The site on this target, a CHAP domain-containing protein from Staphylococcus, asks a binder for two kinds of chemistry at once. Exposed aromatic and aliphatic side chains offer surface to bury, while the amides and carboxylates beside them need polar partners to replace any water they lose. The binder is an antibody Fv, numbered sequentially along each chain rather than by an antibody scheme. All structures and binding effects here are computed predictions, not measurements.

Target sequence: MKYNTYAKGQCTYYVFDRVKEDHHLISNQWGDAKYWANKAKKQGYTVNENPTKGSILHYPKGKHGHVAYVEQVNNDGSLIVSDMNFRKPYEITTRFVDVYQVDQFNYIHPKSNTDMT

Starting design: VH: EVQLQESGPSLVKPSQTLSLTCSVTGDSIKKMTLSWIRKFPGNKLEYMGYIKRKGNTYYHPSLKSRISITRDTSKNQYYLQLNSVTTEDTATYYCARDSAYYWGQGTSVTVSS VL: DIVLTQSPATLSVTPGDSVSLSCRASQSITNYVHWYQQKSHESPRLLIKYTKFLDSGIPSRFSGSGSGTDFTLSINSVETEDFGMYFCQQSYNNAYTFGGGTKLEIK

On the target, strands carry Q72, N74, S78, I80, T94, R95 and F96, a loop carries N75 and D76, and V99, Y100 and D103 are helical. In the starting model, the light chain covers the strands and reaches the loop, while the heavy chain meets target Y100. Each mutant is made from, and compared with, the baseline, which is the best design up to that point.

## Light-chain Y32H

Light-chain Y32, in CDR-L1, packs against target N75. Replacing it with histidine is predicted to be advantageous, and the mutant becomes the baseline.

The histidine only grazes target Q72 and N74. Target N75 gives up a hydrogen bond with the backbone of light-chain S91 and gains one with light-chain Y96. The smaller ring may leave the asparagine room to reach this new partner.

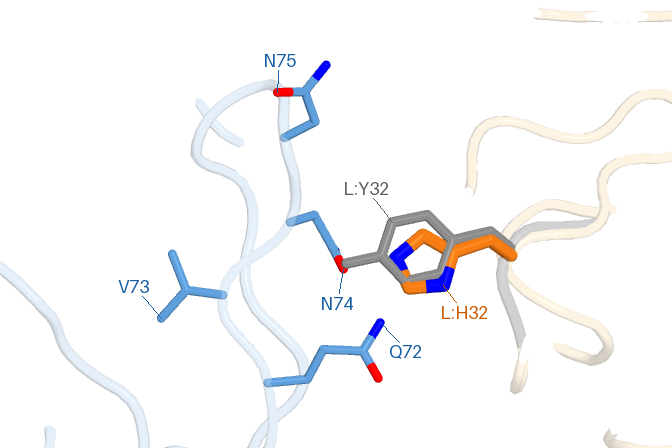
Light-chain Y32H beside target Q72, V73, N74 and N75, with the old side chain in gray, the new one in orange and target residues in blue. These views use one predicted model apiece and draw its polar contacts as dashes; some don't hold up in repeat predictions, and the text doesn't count them.

## Heavy-chain Y50I with light-chain Y50L

Heavy-chain Y50, in CDR-H2, brushes target N75, while light-chain Y50, in CDR-L2, lies against target N74, I80 and F96. Making both aliphatic is predicted to be severely damaging, so the baseline stands.

The mutant has no reliably modelled binding position. A branched leucine may be a poor substitute for a flat ring spread across three target residues, but the two mutations cannot be judged separately.

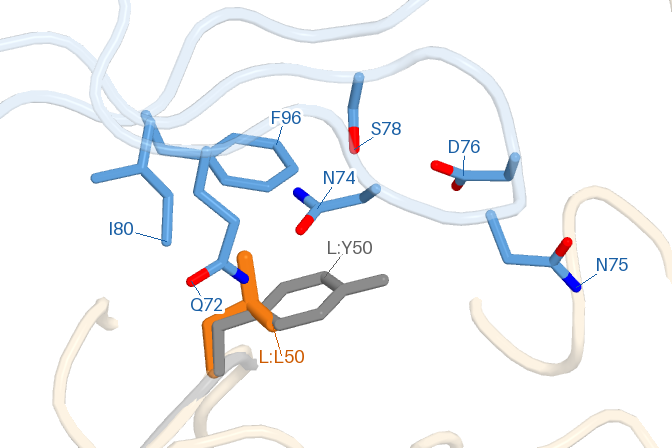
Light-chain Y50L, laid onto the earlier design's pose, near target N74, N75, I80 and F96.

## Light-chain Y96N

Light-chain Y96, in CDR-L3, hydrogen-bonds to target N75. Asparagine here is predicted to be damaging and is not kept.

The new residue makes no consistent contact with the target. Its amide can form hydrogen bonds, but it is probably too short to span the gap that tyrosine bridges.

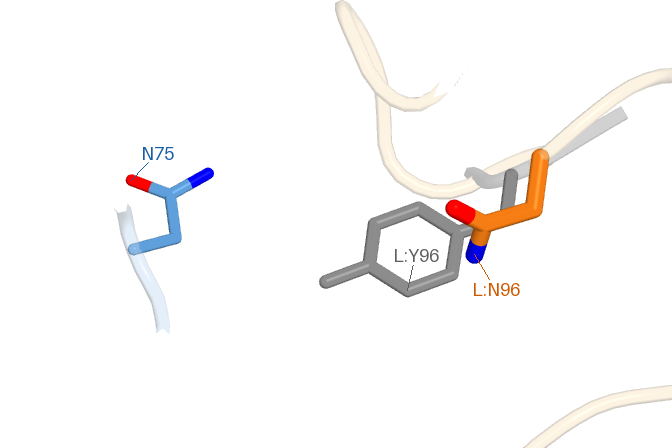
Light-chain Y96N and target N75.

## Heavy-chain Y50L

This mutant changes only heavy-chain Y50, which lightly touches target N75. The leucine is predicted to be damaging, and the tyrosine stays.

Leucine has no lasting target contact, and the hydrogen bond between light-chain Y96 and target N75 also disappears. Despite its small direct contact, the heavy-chain tyrosine may help organize the side chains around that asparagine.

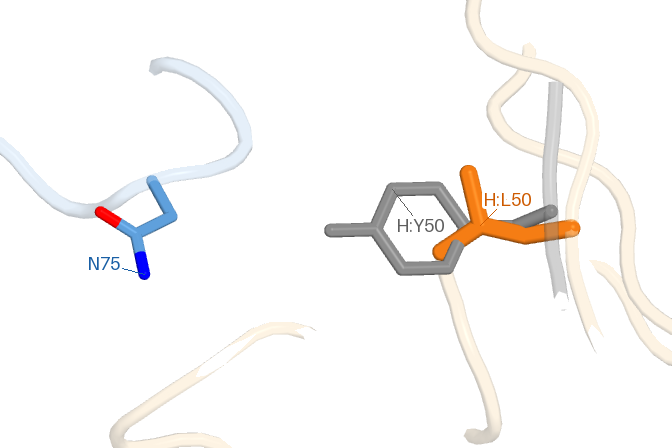
Heavy-chain Y50L and target N75.

## Heavy-chain D98T/S99G

In CDR-H3, heavy-chain D98 both hydrogen-bonds to and packs against target Y100, and heavy-chain S99 skims target D76. The paired mutations are predicted to be highly damaging, leaving the baseline unchanged.

No bound arrangement is predicted with confidence. Threonine removes a charged hydrogen-bond acceptor, and glycine may loosen this short loop. Either or both could be responsible.

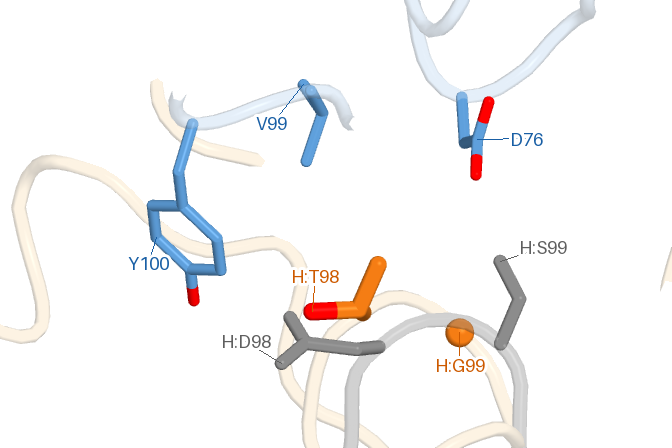
Heavy-chain D98T/S99G with target D76, V99 and Y100.

## Light-chain F53W

Light-chain F53, in CDR-L2, rests on target I80, T94, R95 and F96. Tryptophan in its place is predicted to be very damaging and is dropped.

The model cannot place this mutant confidently on the target. Tryptophan is still aromatic, but its larger double ring may not fit the space that phenylalanine fills.

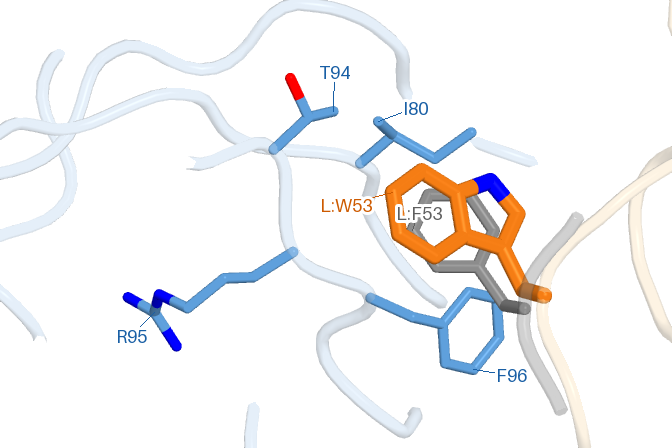
Light-chain F53W with target I80, T94, R95 and F96.

## Heavy-chain K31R/M32W

In CDR-H1, heavy-chain K31 has a backbone hydrogen bond with target Y100, which heavy-chain M32 only just reaches. Together, the mutations are predicted to be advantageous, and both enter the baseline.

The tryptophan packs against target V99 and Y100, while the arginine has no steady contact. Heavy-chain D98 loses both its hydrogen bond and its packing with target Y100, so these are evidently dispensable in this setting. A broad ring covering two hydrophobic side chains plausibly outweighs the losses, although the tryptophan is not tested alone.

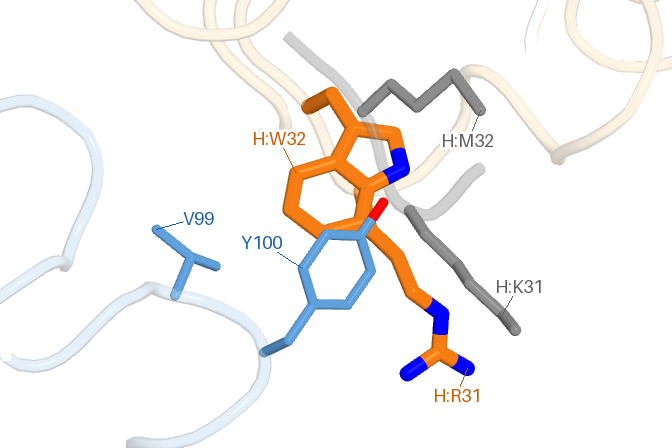
Heavy-chain K31R/M32W with target V99 and Y100.

## Light-chain A95P

Light-chain A95, in CDR-L3, has no regular contact with the target. Proline here is predicted to be severely damaging, and alanine is retained.

The binding position becomes uncertain, which direct contacts do not explain. Proline restricts the backbone and removes its NH, so it may reshape the loop and displace neighboring light-chain Y96.

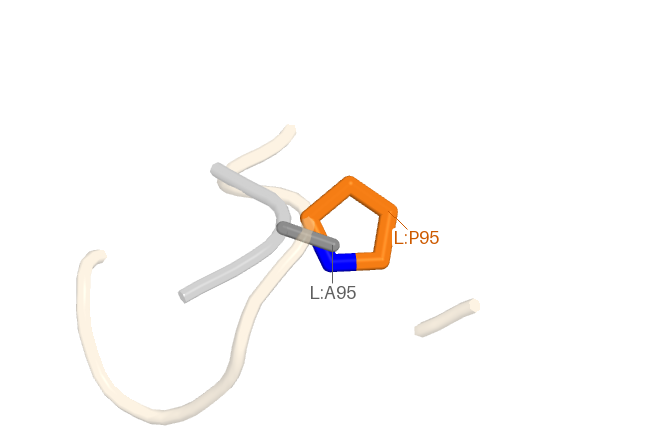
Light-chain A95P, laid onto the earlier design's pose, with no target residue close enough to be drawn.

## Light-chain F53S

Here serine replaces light-chain F53, the ring lying on target I80, T94, R95 and F96. The mutation is predicted to be highly damaging and is discarded.

Again, no dependable complex emerges. A small polar side chain would leave much of this patch uncovered. With tryptophan also faring badly, the position appears to need a close match in size and shape as well as a nonpolar surface.

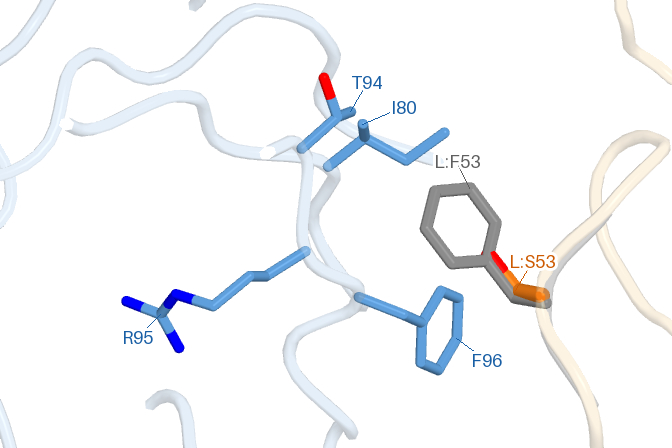
Light-chain F53S, laid onto the earlier design's pose, with target I80, T94, R95 and F96.

## Light-chain N31R

Light-chain N31, in CDR-L1, forms a hydrogen bond with target Q72. The exchange for arginine is predicted to be strongly damaging, so the baseline keeps asparagine.

Arginine merely brushes target Q72. Target N75 regains its bond to the backbone of light-chain S91 but loses one that the baseline makes through heavy-chain K52. The long, charged side chain probably cannot reproduce the short amide's geometry, and the disturbance seems to spread to the target loop.

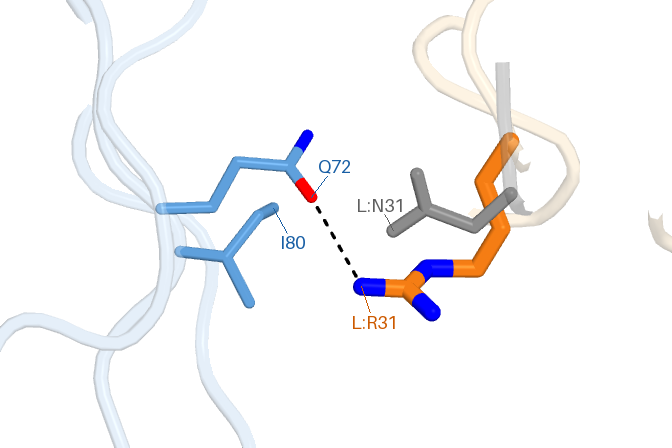
Light-chain N31R with target Q72 and I80.

## Light-chain Y96K

Lysine now takes the place of light-chain Y96, a hydrogen-bond partner of target N75. It is predicted to be severely damaging and is not carried forward.

The mutant lacks a confidently modelled binding position. Lysine has more reach than the asparagine tried earlier, but it is flexible and charged. Both results suggest that the position benefits from a rigid ring holding a neutral polar group at the right distance.

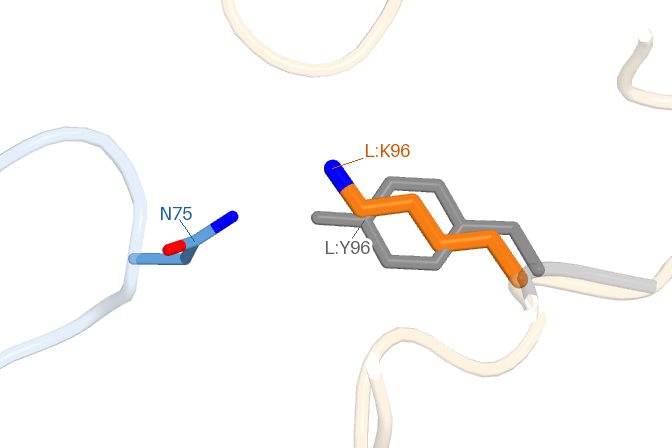
Light-chain Y96K, laid onto the earlier design's pose, with target N75.

## Heavy-chain W32M with light-chain H32Y

These mutations restore two starting residues. In the baseline, heavy-chain W32 covers target V99 and Y100, and light-chain H32 grazes target Q72. The double reversion is predicted to be damaging, so tryptophan and histidine remain.

Methionine barely reaches target Y100, and tyrosine skims target Q72 through N75. The original contacts of heavy-chain D98 and light-chain S91 return, while target N75 loses its bonds to heavy-chain K52 and light-chain Y96. This supports the newer arrangement without separating the two positions. Heavy-chain R31, the only mutation left, is not enough to match the baseline.

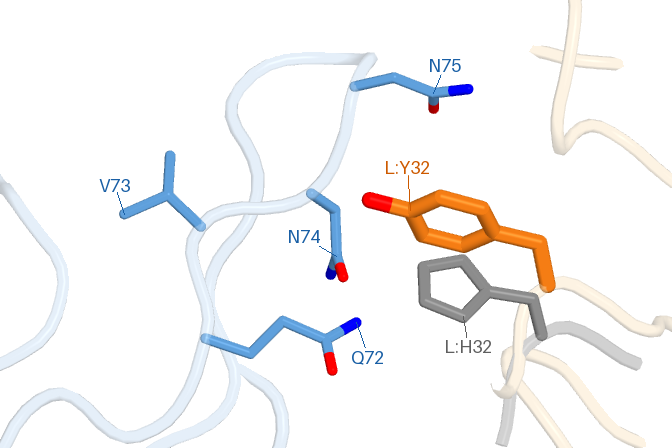
Light-chain H32Y with target Q72, V73, N74 and N75.

## Heavy-chain T33Q

Heavy-chain T33, in CDR-H1, makes no sustained contact with the target. Glutamine is predicted to be advantageous here and joins the baseline.

The new side chain packs against target D76, with no other contacts gained or lost. Its extra length likely closes a gap, and a neutral amide is a compatible neighbor for a carboxylate, although no hydrogen bond is modelled between them.

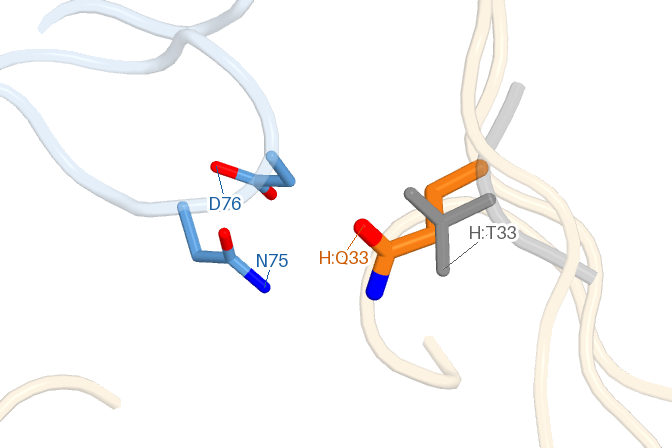
Heavy-chain T33Q with target N75 and D76.

## Light-chain N31T/K52S

Light-chain N31 hydrogen-bonds to target Q72, and light-chain K52, in CDR-L2, just touches target T94. This pair of mutations is predicted to be very damaging, and neither is kept.

Threonine only grazes target Q72, and serine has no steady contact. As with arginine at light-chain position 31, a lost hydrogen bond accompanies a large setback. That makes the asparagine a plausible key, though removing the lysine may contribute.

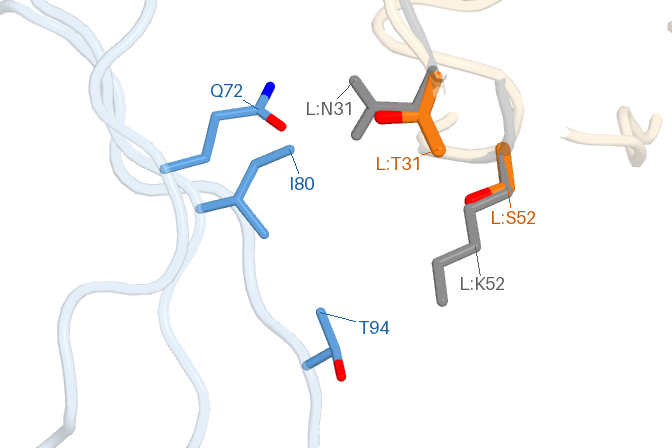
Light-chain N31T/K52S with target Q72, I80 and T94.

## Heavy-chain R31Y/Y101D

Heavy-chain R31 sits at the edge of target V99 and Y100 in the current baseline, and heavy-chain Y101, in CDR-H3, brushes target F96. Changing both is predicted to be damaging, so the baseline holds.

Neither new residue contacts the target consistently. Heavy-chain R97 comes to rest on target Y100, but heavy-chain W32 loses its packing on target V99 and Y100. That lost packing is the likeliest cost, though it is unclear which mutation causes it.

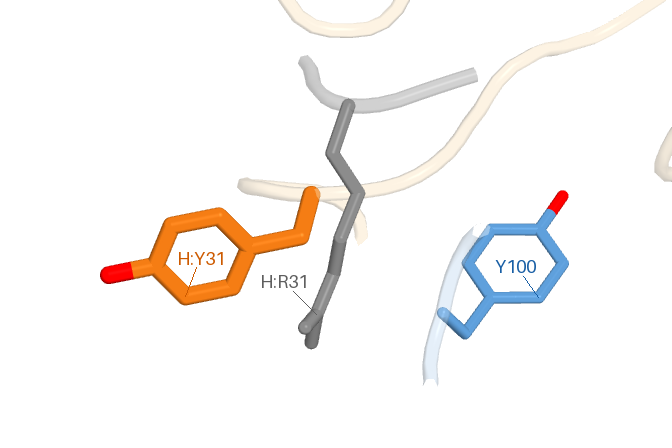
Heavy-chain R31Y with target Y100.

## The resulting design

The best design overall combines light-chain Y32H with heavy-chain K31R/M32W/T33Q. It is predicted to bind far better than the starting design, with moderate confidence in the modelled interface.

Final design: VH: EVQLQESGPSLVKPSQTLSLTCSVTGDSIKRWQLSWIRKFPGNKLEYMGYIKRKGNTYYHPSLKSRISITRDTSKNQYYLQLNSVTTEDTATYYCARDSAYYWGQGTSVTVSS VL: DIVLTQSPATLSVTPGDSVSLSCRASQSITNHVHWYQQKSHESPRLLIKYTKFLDSGIPSRFSGSGSGTDFTLSINSVETEDFGMYFCQQSYNNAYTFGGGTKLEIK

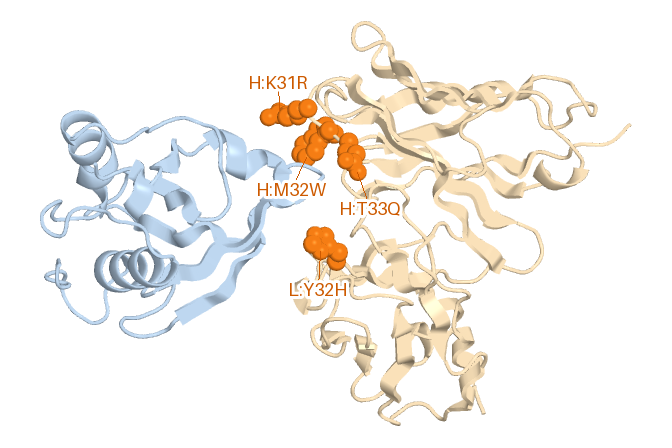
The whole final complex, with the target in pale blue, the binder in pale orange and side chains that differ from the start as orange spheres.

## What this target wants

On the target's strands, the predictions favor closely fitting aromatic rings. Light-chain Y50 and F53 cover target I80 and F96, with framework light-chain K49 also packing on target F96. Phenylalanine suits light-chain position 53 far better than tryptophan or serine. Nearby, target Q72 is best served by the short amide of light-chain N31.

At the target's loop, the predictions favor well-placed polar groups. Target N75 hydrogen-bonds to heavy-chain Y50 and K52 and light-chain Y96 in the final model, and histidine is preferred to tyrosine at light-chain position 32. Target D76 takes a neutral neighbor in heavy-chain Q33. It also lies close to the like charge of heavy-chain D98, a possible liability, although the one mutant that removes this aspartate, alongside heavy-chain S99G, fares much worse.

On the helical part, the favored design lays the large ring of heavy-chain W32 over target V99 and Y100, and heavy-chain R53 forms a salt bridge with target D103 that no mutation tests directly.

The predictions argue against replacing the tyrosines around target N75 at heavy-chain position 50 and light-chain position 96 with the non-aromatic residues tried, giving up the hydrogen bond to target Q72, or putting proline at light-chain position 95. Even residues with little direct contact call for care, since they may hold the main contacts in place.